# Fitting a nanobody to a surface of charged and nonpolar side chains

A surface that mixes charged and nonpolar side chains poses a chemical problem. Covering nonpolar groups releases water, which is favorable, but covering a charge is costly unless the binder supplies a partner. The target here, a putative pyridoxamine 5'-phosphate oxidase domain-containing protein from Gammaproteobacteria, presented such a surface to a nanobody.

Target sequence: MSEMLSIDRLRAESARFGTSPYLLTQGNDGRPHAVAVSIEWQGDRILTRTGTRSVANADARPLLSLLWPPIEAGGYSLIVDGDGCVIGSGADARISVTPTRGVLHRPDTSAASAARGCGSDCIPLLS

Starting nanobody: QVQLQESGGGLVQPGGSLRLSCAASGTELPILKMGWYRQAPGKERELVASITIDGRIDYAESVEGRFTISRDNVKNTLYLQMNSLKPEDTAMYYCRDEVFGSWGQGTQVTVSS

This is the structural model for those sequences.
Amino acid sequence: MSEMLSIDRLRAESARFGTSPYLLTQGNDGRPHAVAVSIEWQGDRILTRTGTRSVANADARPLLSLLWPPIEAGGYSLIVDGDGCVIGSGADARISVTPTRGVLHRPDTSAASAARGCGSDCIPLLS
Amino acid sequence: QVQLQESGGGLVQPGGSLRLSCAASGTELPILKMGWYRQAPGKERELVASITIDGRIDYAESVEGRFTISRDNVKNTLYLQMNSLKPEDTAMYYCRDEVFGSWGQGTQVTVSS
Repeated sequence: MSEMLSIDRLRAESARFGTSPYLLTQGNDGRPHAVAVSIEWQGDRILTRTGTRSVANADARPLLSLLWPPIEAGGYSLIVDGDGCVIGSGADARISVTPTRGVLHRPDTSAASAARGCGSDCIPLLS
Repeated sequence: QVQLQESGGGLVQPGGSLRLSCAASGTELPILKMGWYRQAPGKERELVASITIDGRIDYAESVEGRFTISRDNVKNTLYLQMNSLKPEDTAMYYCRDEVFGSWGQGTQVTVSS
């Protein structure tokens, strides 16, 4: 697989979106939980600190996502799916995210998109 | 900072051909998605064709079958082969990095009737 579909490429592209995405976790009732977080990369993992609900969700249900909204209207969002692992405890708890999928996404209302039935414009970065 | 530079425009008779190029510089990474746009006087800039790094292509209906977009990821260069040119293809043609919105300065294509 070329270097274009790699965690190195994902890290490089995420830096252009900044360090303040939303962390998406799932509670026991199946309701998505979304909070803005600050992240940093450590090697191939993304680290973030967040509140007790997100930590509990990630501990119980480790499949989670990070979402960077578009920088400008009409631009792409960056969506990263990954496996979460809680590190530490109490006030020092962090979530370590190992990315498993990364994609740039935006709505696509062109006639070509409508014919394909997908309604979106996606560029993979990691799969 | 990514910089885009178009070339290959000019004056051509109806039915003729031109090949546009767009060189990307300021990055070692291949651009994820690039597009050609055009703007005729008094009209809005419109998408002509786009291509992703893995070769997924879209064309505007008005140019499909006549224009061919391609790219060279090693040279980080985008191309537009324009065949069967018509006077309505007359416009300033622009190259764009679709993900981050960078534009080139444009190259003029004029199809004389």

All structures and binding outcomes below were computed, and none was measured. Residues are numbered sequentially along each chain, without an antibody numbering scheme. Each design was made from the parent sequence, the best so far, and replaced it only if predicted to bind better.

## Design 1: Leu29Tyr

The binder's Leu29, in CDR1, rested against target Arg9. Benchmarked against the parent sequence, Leu29Tyr ranked about equally for predicted binding and was not kept. Tyrosine held on to Arg9 and also reached target Ala12, but the extra coverage apparently added little.

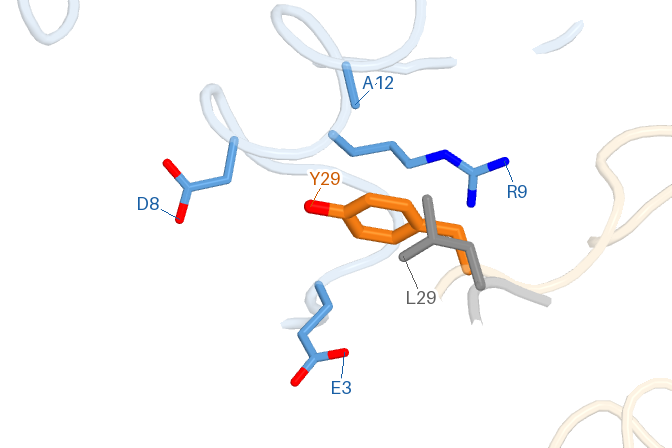
Leu29Tyr near target Arg9 and Ala12, with the old side chain in gray, the new one in orange and target residues in blue. The close-ups each come from a single predicted structure, whose polar contacts are dashed; the text goes by what most predictions agree on, which may be fewer bonds.

## Design 2: Lys33His/Ile53Phe

In CDR1, Lys33 hydrogen-bonded to target Tyr76, leaned on Ile123 and formed a salt bridge with Asp121, while lying near the like-charged Arg106. In CDR2, Ile53 touched target Met4. Lys33His/Ile53Phe probably left the binder holding the target more tightly, according to the prediction, and became the parent sequence.

His33 kept the Tyr76 and Ile123 contacts but shed both charge interactions, and Phe53 stayed on Met4. Elsewhere, binder Val2 and Asp97 engaged target Arg16, and binder Val99 reached target Phe17. A largely neutral histidine may have eased repulsion, although the two mutations could not be credited separately.

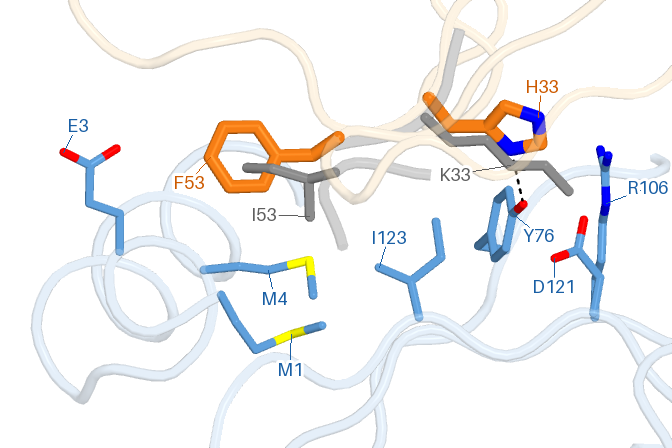
Lys33His/Ile53Phe with target Met4, Tyr76, Arg106, Asp121 and Ile123.

## Design 3: Ile31Trp

Ile31, in CDR1, only grazed target Arg16. The computed verdict on Ile31Trp was that it destabilized binding. Tryptophan merely brushed target Met4, while other binder residues gained contacts, including a salt bridge from Glu98 to target Arg106. These gains did not explain the loss; perhaps the large ring strained the loop.

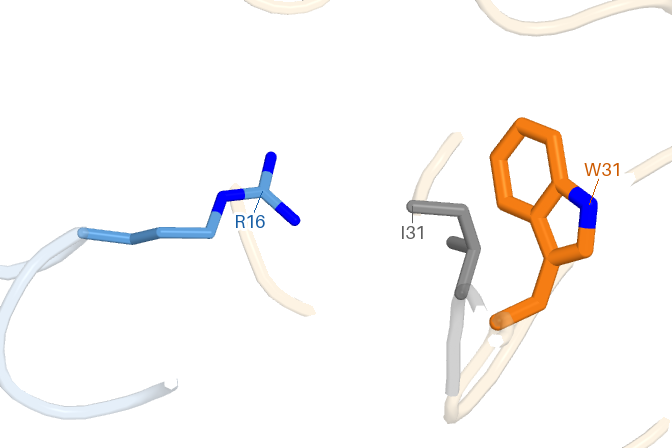
Ile31Trp beside target Arg16.

## Design 4: His33Lys/Arg56Glu

His33 contacted target Tyr76 and Ile123, while Arg56 in CDR2 lay against target Arg116 despite their like charges. His33Lys/Arg56Glu was predicted to make the nanobody bind worse.

Lysine recovered the salt bridge to target Asp121 along with the unfavorable proximity to Arg106, and Glu56 found no lasting partner. Binder Val2 and Val99 lost target Arg16 and Phe17, respectively. The result fitted a preference for histidine at 33, but the charge reversal at 56 could also have been responsible.

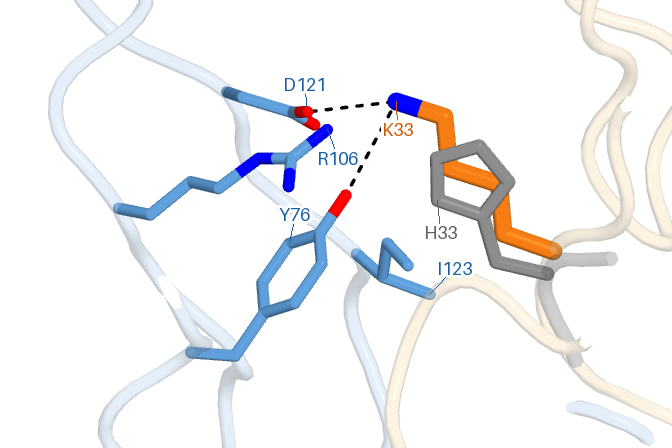
His33Lys with target Tyr76, Arg106, Asp121 and Ile123.

## Design 5: His33Val

His33 offered both a hydrogen bond to target Tyr76 and a surface for target Ile123. When binding was modelled for His33Val, the result was a loss relative to the parent sequence. Valine still touched Ile123 but had no polar group for Tyr76, and binder Val2 left target Arg16. A neutral side chain was apparently not enough without the hydrogen bond.

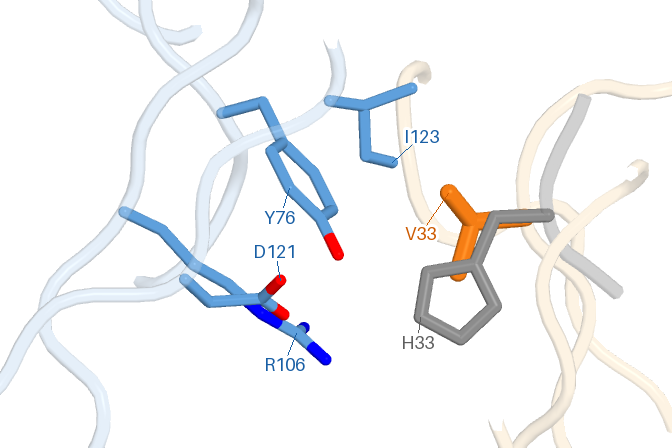
His33Val with target Tyr76, Arg106, Asp121 and Ile123.

## Design 6: Asp97Gln

Asp97, in CDR3, formed a salt bridge with target Arg16. Evaluating Asp97Gln gave a far looser predicted binder than the parent sequence. The complex could no longer be modelled reliably. Glutamine is longer and uncharged, so the failure suggested that the carboxylate's pairing with Arg16 helped anchor the loop.

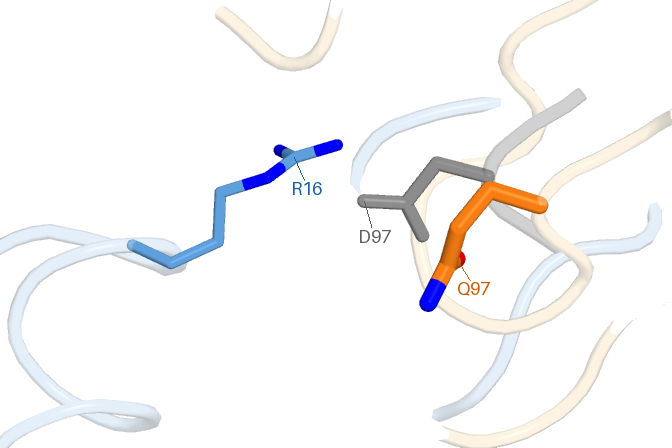
Asp97Gln beside target Arg16.

## Design 7: Glu98Leu

Glu98, in CDR3, made only glancing contact with target Tyr76 and Arg106. Against the parent sequence, Glu98Leu ranked lower for predicted binding.

Leucine remained equally peripheral. Binder Phe53 gained target Ile123 and Pro124, but binder Leu32 lost target Glu13 and binder Val99 lost target Phe17. The cost may have come from this shift in packing, since the contacts at 98 itself explained little.

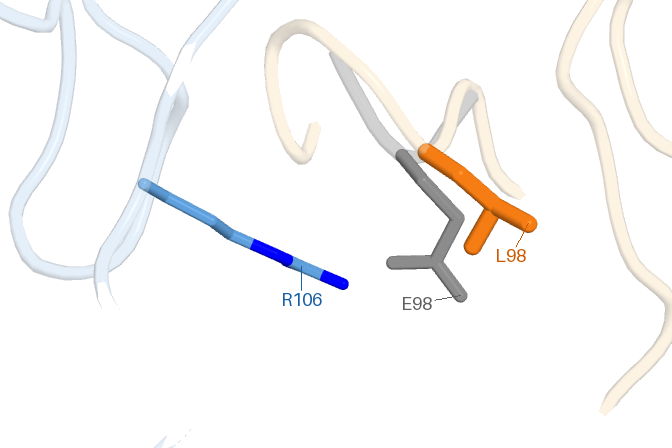
Glu98Leu beside target Arg106.

## Design 8: Pro30Lys

Pro30, in CDR1, hydrogen-bonded through its backbone to target Arg9. Pro30Lys was expected to leave the binder holding the target much less tightly. No dependable binding arrangement emerged. Lysine has the same backbone carbonyl, so the likelier problems were the loss of proline's rigidity and a new positive charge near the arginine.

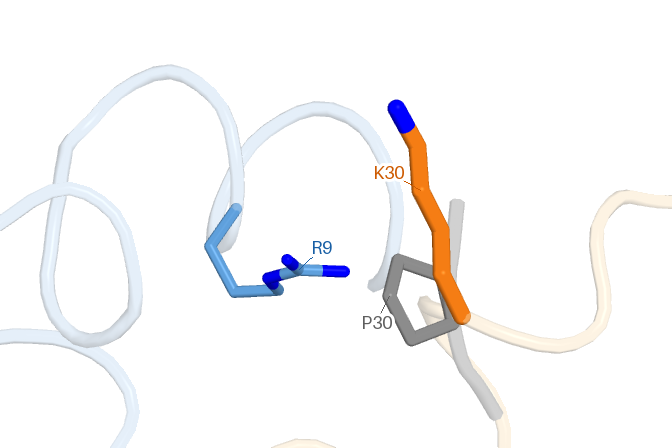
Pro30Lys beside target Arg9.

## Design 9: Leu32His/Phe100Tyr

Leu32 in CDR1 lay against target Arg9 and Glu13, and Phe100 in CDR3 against target Arg16 and Phe17. The predicted verdict on Leu32His/Phe100Tyr was strongly destabilizing for binding. The binder's placement became uncertain. Both mutations put polar groups where nonpolar side chains had packed, and either might have been costly to bury.

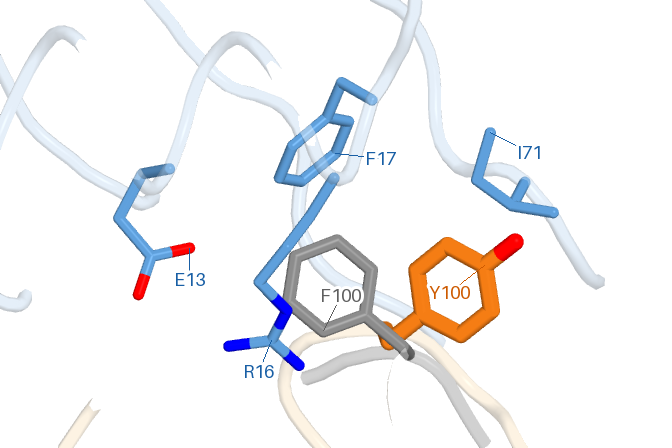
Phe100Tyr with target Glu13, Arg16, Phe17 and Ile71.

## Design 10: Leu32Lys

Leu32 covered parts of target Arg9 and Glu13, residues of opposite charge one helical turn apart. Leu32Lys made the nanobody bind far worse in the prediction. No reliable complex resulted. Although lysine could in principle have paired with Glu13, the position seemed to need nonpolar packing, and Arg9 may have repelled the added charge.

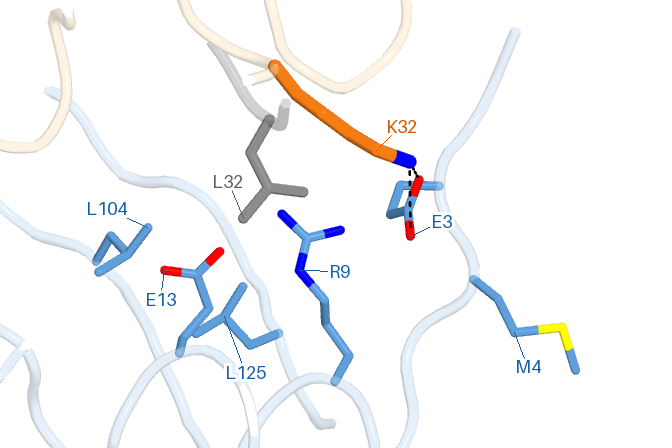
Leu32Lys with target Arg9, Glu13, Leu104 and Leu125.

## Design 11: Arg56Tyr/Val99Ala

Arg56 rested on target Arg116, while Val99 in CDR3 nestled among target Phe17, Tyr76 and Leu104. For Arg56Tyr/Val99Ala, computed binding showed a large loss relative to the parent sequence. The model offered no trustworthy docking position. Trimming valine to alanine plausibly left a gap in a hydrophobic cluster, though the tyrosine could have contributed.

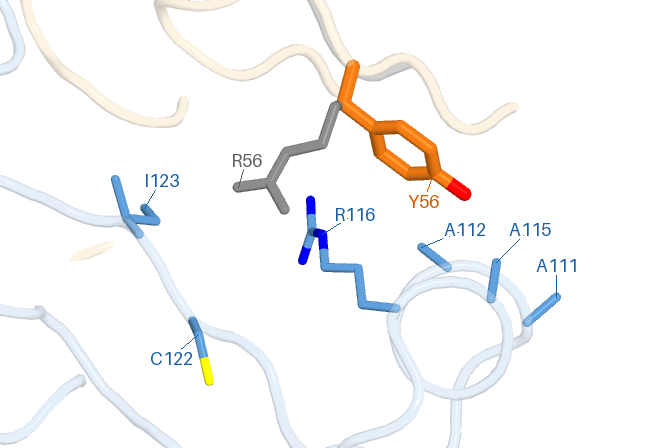
Arg56Tyr with target Ala112, Ala115, Arg116 and Ile123.

## Design 12: Gly101His

Gly101, in CDR3, scarcely reached target Glu72. With Gly101His, the resulting nanobody was a much looser predicted binder than the parent sequence.

Histidine settled against target Glu72 and Gly74, and binder Phe100 gained target Ile71, while binder Val2 lost target Arg16. The contacts did not account for so large a drop. Glycine may have allowed a backbone conformation or close approach that a side chain hindered.

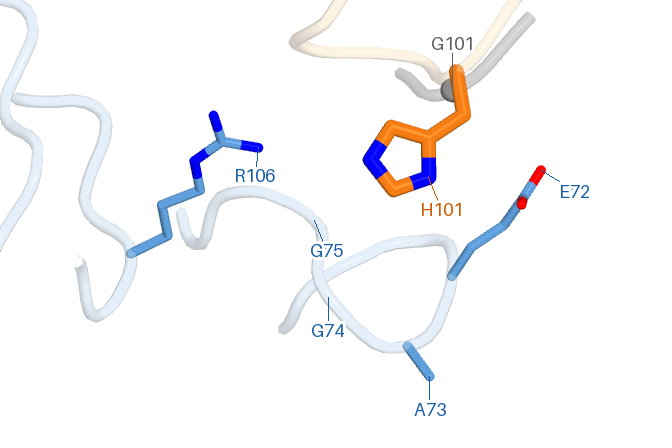
Gly101His with target Glu72, Ala73, Gly74 and Gly75.

## Design 13: Phe100Leu

The ring of Phe100 lay on target Arg16 and Phe17. Benchmarked against the parent sequence, Phe100Leu ranked higher for predicted binding and was carried forward.

Leucine kept both contacts and added a backbone-to-backbone hydrogen bond with target Glu72. Binder Val99 made a similar bond with target Tyr76, binder Arg96 bonded to the backbone of target Ala73, and binder Glu98 paired with target Arg106, although binder Val2 left target Arg16. The smaller nonpolar side chain probably let CDR3 settle closer.

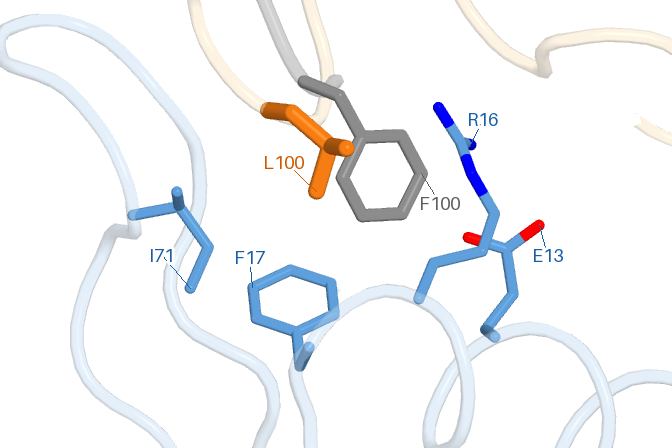
Phe100Leu with target Glu13, Arg16, Phe17 and Ile71.

## Design 14: Ile57Thr/Glu98Ile

Ile57, in CDR2, had no persistent contact with the target, whereas Glu98 now formed a salt bridge with target Arg106. Ile57Thr/Glu98Ile was predicted to leave binding about as tight as before and was not kept.

Thr57 stayed clear of the target, Ile98 leaned on target Tyr76, and binder Leu32 gained target Leu104. New packing may have offset the lost salt bridge. Leucine at 98 had gained no such packing, but that comparison involved a different parent sequence and no mutation at 57.

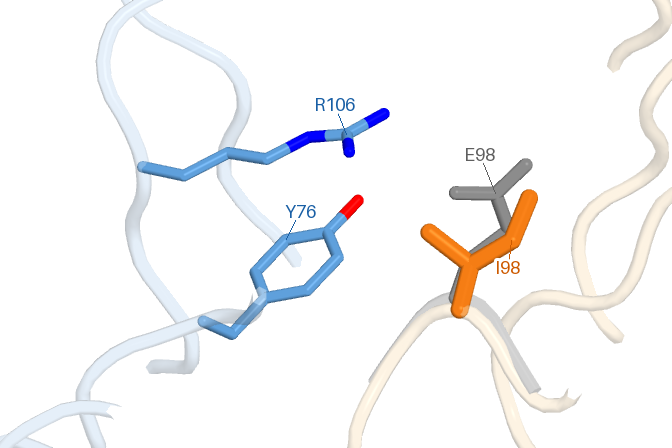
Glu98Ile with target Tyr76 and Arg106.

## Design 15: Leu32Met/Val99Ser

Leu32 touched target Arg9, Glu13 and Ile123. Val99 sat among target Phe17, Tyr76 and Leu104, with a backbone hydrogen bond to Tyr76. The computed verdict on Leu32Met/Val99Ser was severely destabilizing for binding.

No convincing complex was obtained. Serine, like alanine, would have underfilled the hydrophobic cluster, and flexible methionine may have fitted poorly at 32. Their effects could not be separated.

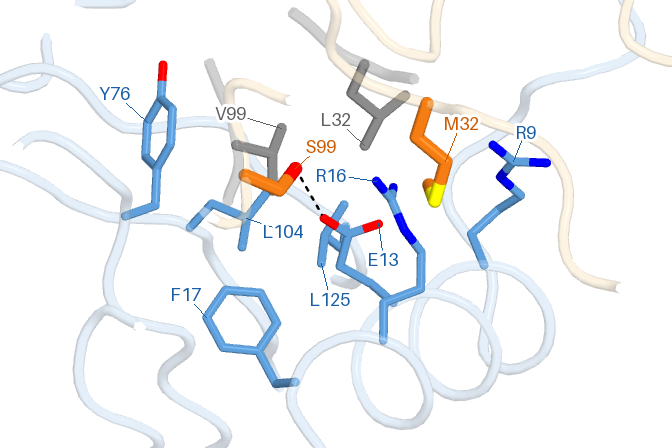
Leu32Met/Val99Ser with target Arg9, Glu13, Phe17, Tyr76 and Leu104.

## Design 16: Leu32Pro

Leu32 spanned the target's helix, at Arg9 and Glu13, and its strand, at Ile123. Leu32Pro made the nanobody bind better in the prediction and became the parent sequence.

Proline gave up Arg9, kept Glu13 and Ile123, and gained target Leu104. In CDR2, binder Thr52 reached target Ile123 and binder Phe53 reached target Arg9. The hydrogen bonds from CDR3 to the backbone of target Glu72, Ala73 and Tyr76 disappeared, so they were apparently dispensable. A compact nonpolar ring may have stiffened CDR1 and made room for CDR2.

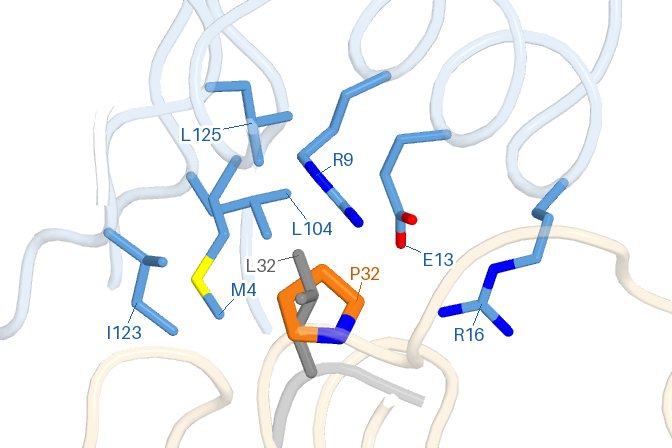
Leu32Pro with target Arg9, Glu13, Leu104 and Ile123.

## Design 17: His33Tyr/Leu100Trp

His33 hydrogen-bonded to target Tyr76 and touched Ile123, while Leu100 covered target Arg16 and Phe17. Modelled binding for His33Tyr/Leu100Trp fell far below that of the parent sequence.

Tyr33 kept Ile123 but lost the hydrogen bond, and Trp100 extended its contacts to target Ile71. Binder Thr52 and Val99 lost target Ile123 and Phe17, respectively. Either larger ring could have wedged the surfaces apart, consistent with the earlier preferences for histidine and leucine.

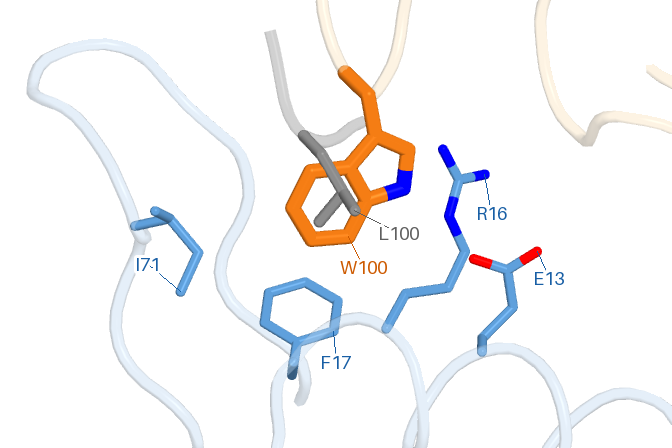
Leu100Trp with target Glu13, Arg16, Phe17 and Ile71.

## Design 18: Asp54Tyr

Asp54, in CDR2, only brushed target Met1 and Met4. Evaluating Asp54Tyr gave about as tight a predicted binder as the parent sequence, which was retained. Tyrosine lay against target Met4 and Pro124, but this added packing, probably at the rim of the interface, brought no clear benefit.

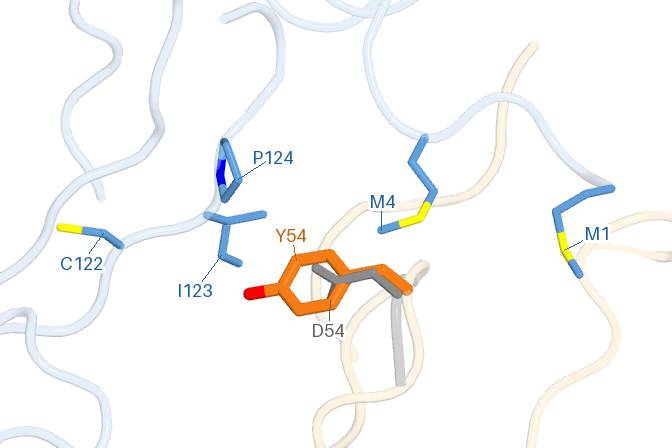
Asp54Tyr with target Met1, Met4 and Pro124.

## What the predictions favored at this target

The best sequence was design 16, which carried Leu32Pro/Lys33His/Ile53Phe/Phe100Leu. Its predicted binding was far better than that of the starting nanobody, and its interface was modelled with confidence.

Final nanobody: QVQLQESGGGLVQPGGSLRLSCAASGTELPIPHMGWYRQAPGKERELVASITFDGRIDYAESVEGRFTISRDNVKNTLYLQMNSLKPEDTAMYYCRDEVLGSWGQGTQVTVSS

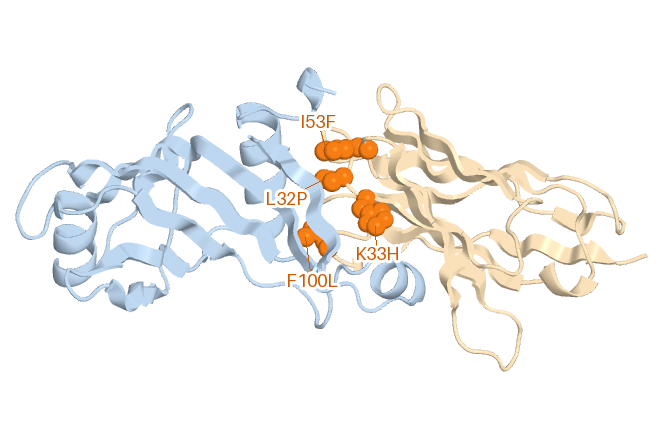
The final complex, with the target in pale blue, the binder in pale orange and side chains that differ from the start as orange spheres.

In CDR1, the predictions favored Pro30, whose backbone bonded to target Arg9, and a compact nonpolar Pro32 against target Glu13, Leu104 and Ile123. Position 33 was best served by histidine, which bonded to target Tyr76 while touching Ile123. In CDR2, Phe53 covered target Met4, Arg9, Ile123 and Leu125, and Arg56 ended up paired with target Asp121, although neither position was tested alone.

In CDR3, the predictions favored a carboxylate at 97 for target Arg16, a medium-sized aliphatic side chain at 100 over target Arg16 and Phe17, and glycine at 101. Val99 filled the cluster of target Phe17, Tyr76 and Leu104, and both designs that shrank it fared very poorly, though each carried another mutation.

The predictions argued against lysine at 30 or 32, against losing the charge at 97 or the hydrogen bond at 33, and against bulky rings at 31, 101 and probably 100. Tyrosine at 29 or 54 added contact without clear gain. Overall, they favored modest, closely fitting side chains and well-placed polar partners over sheer contact area.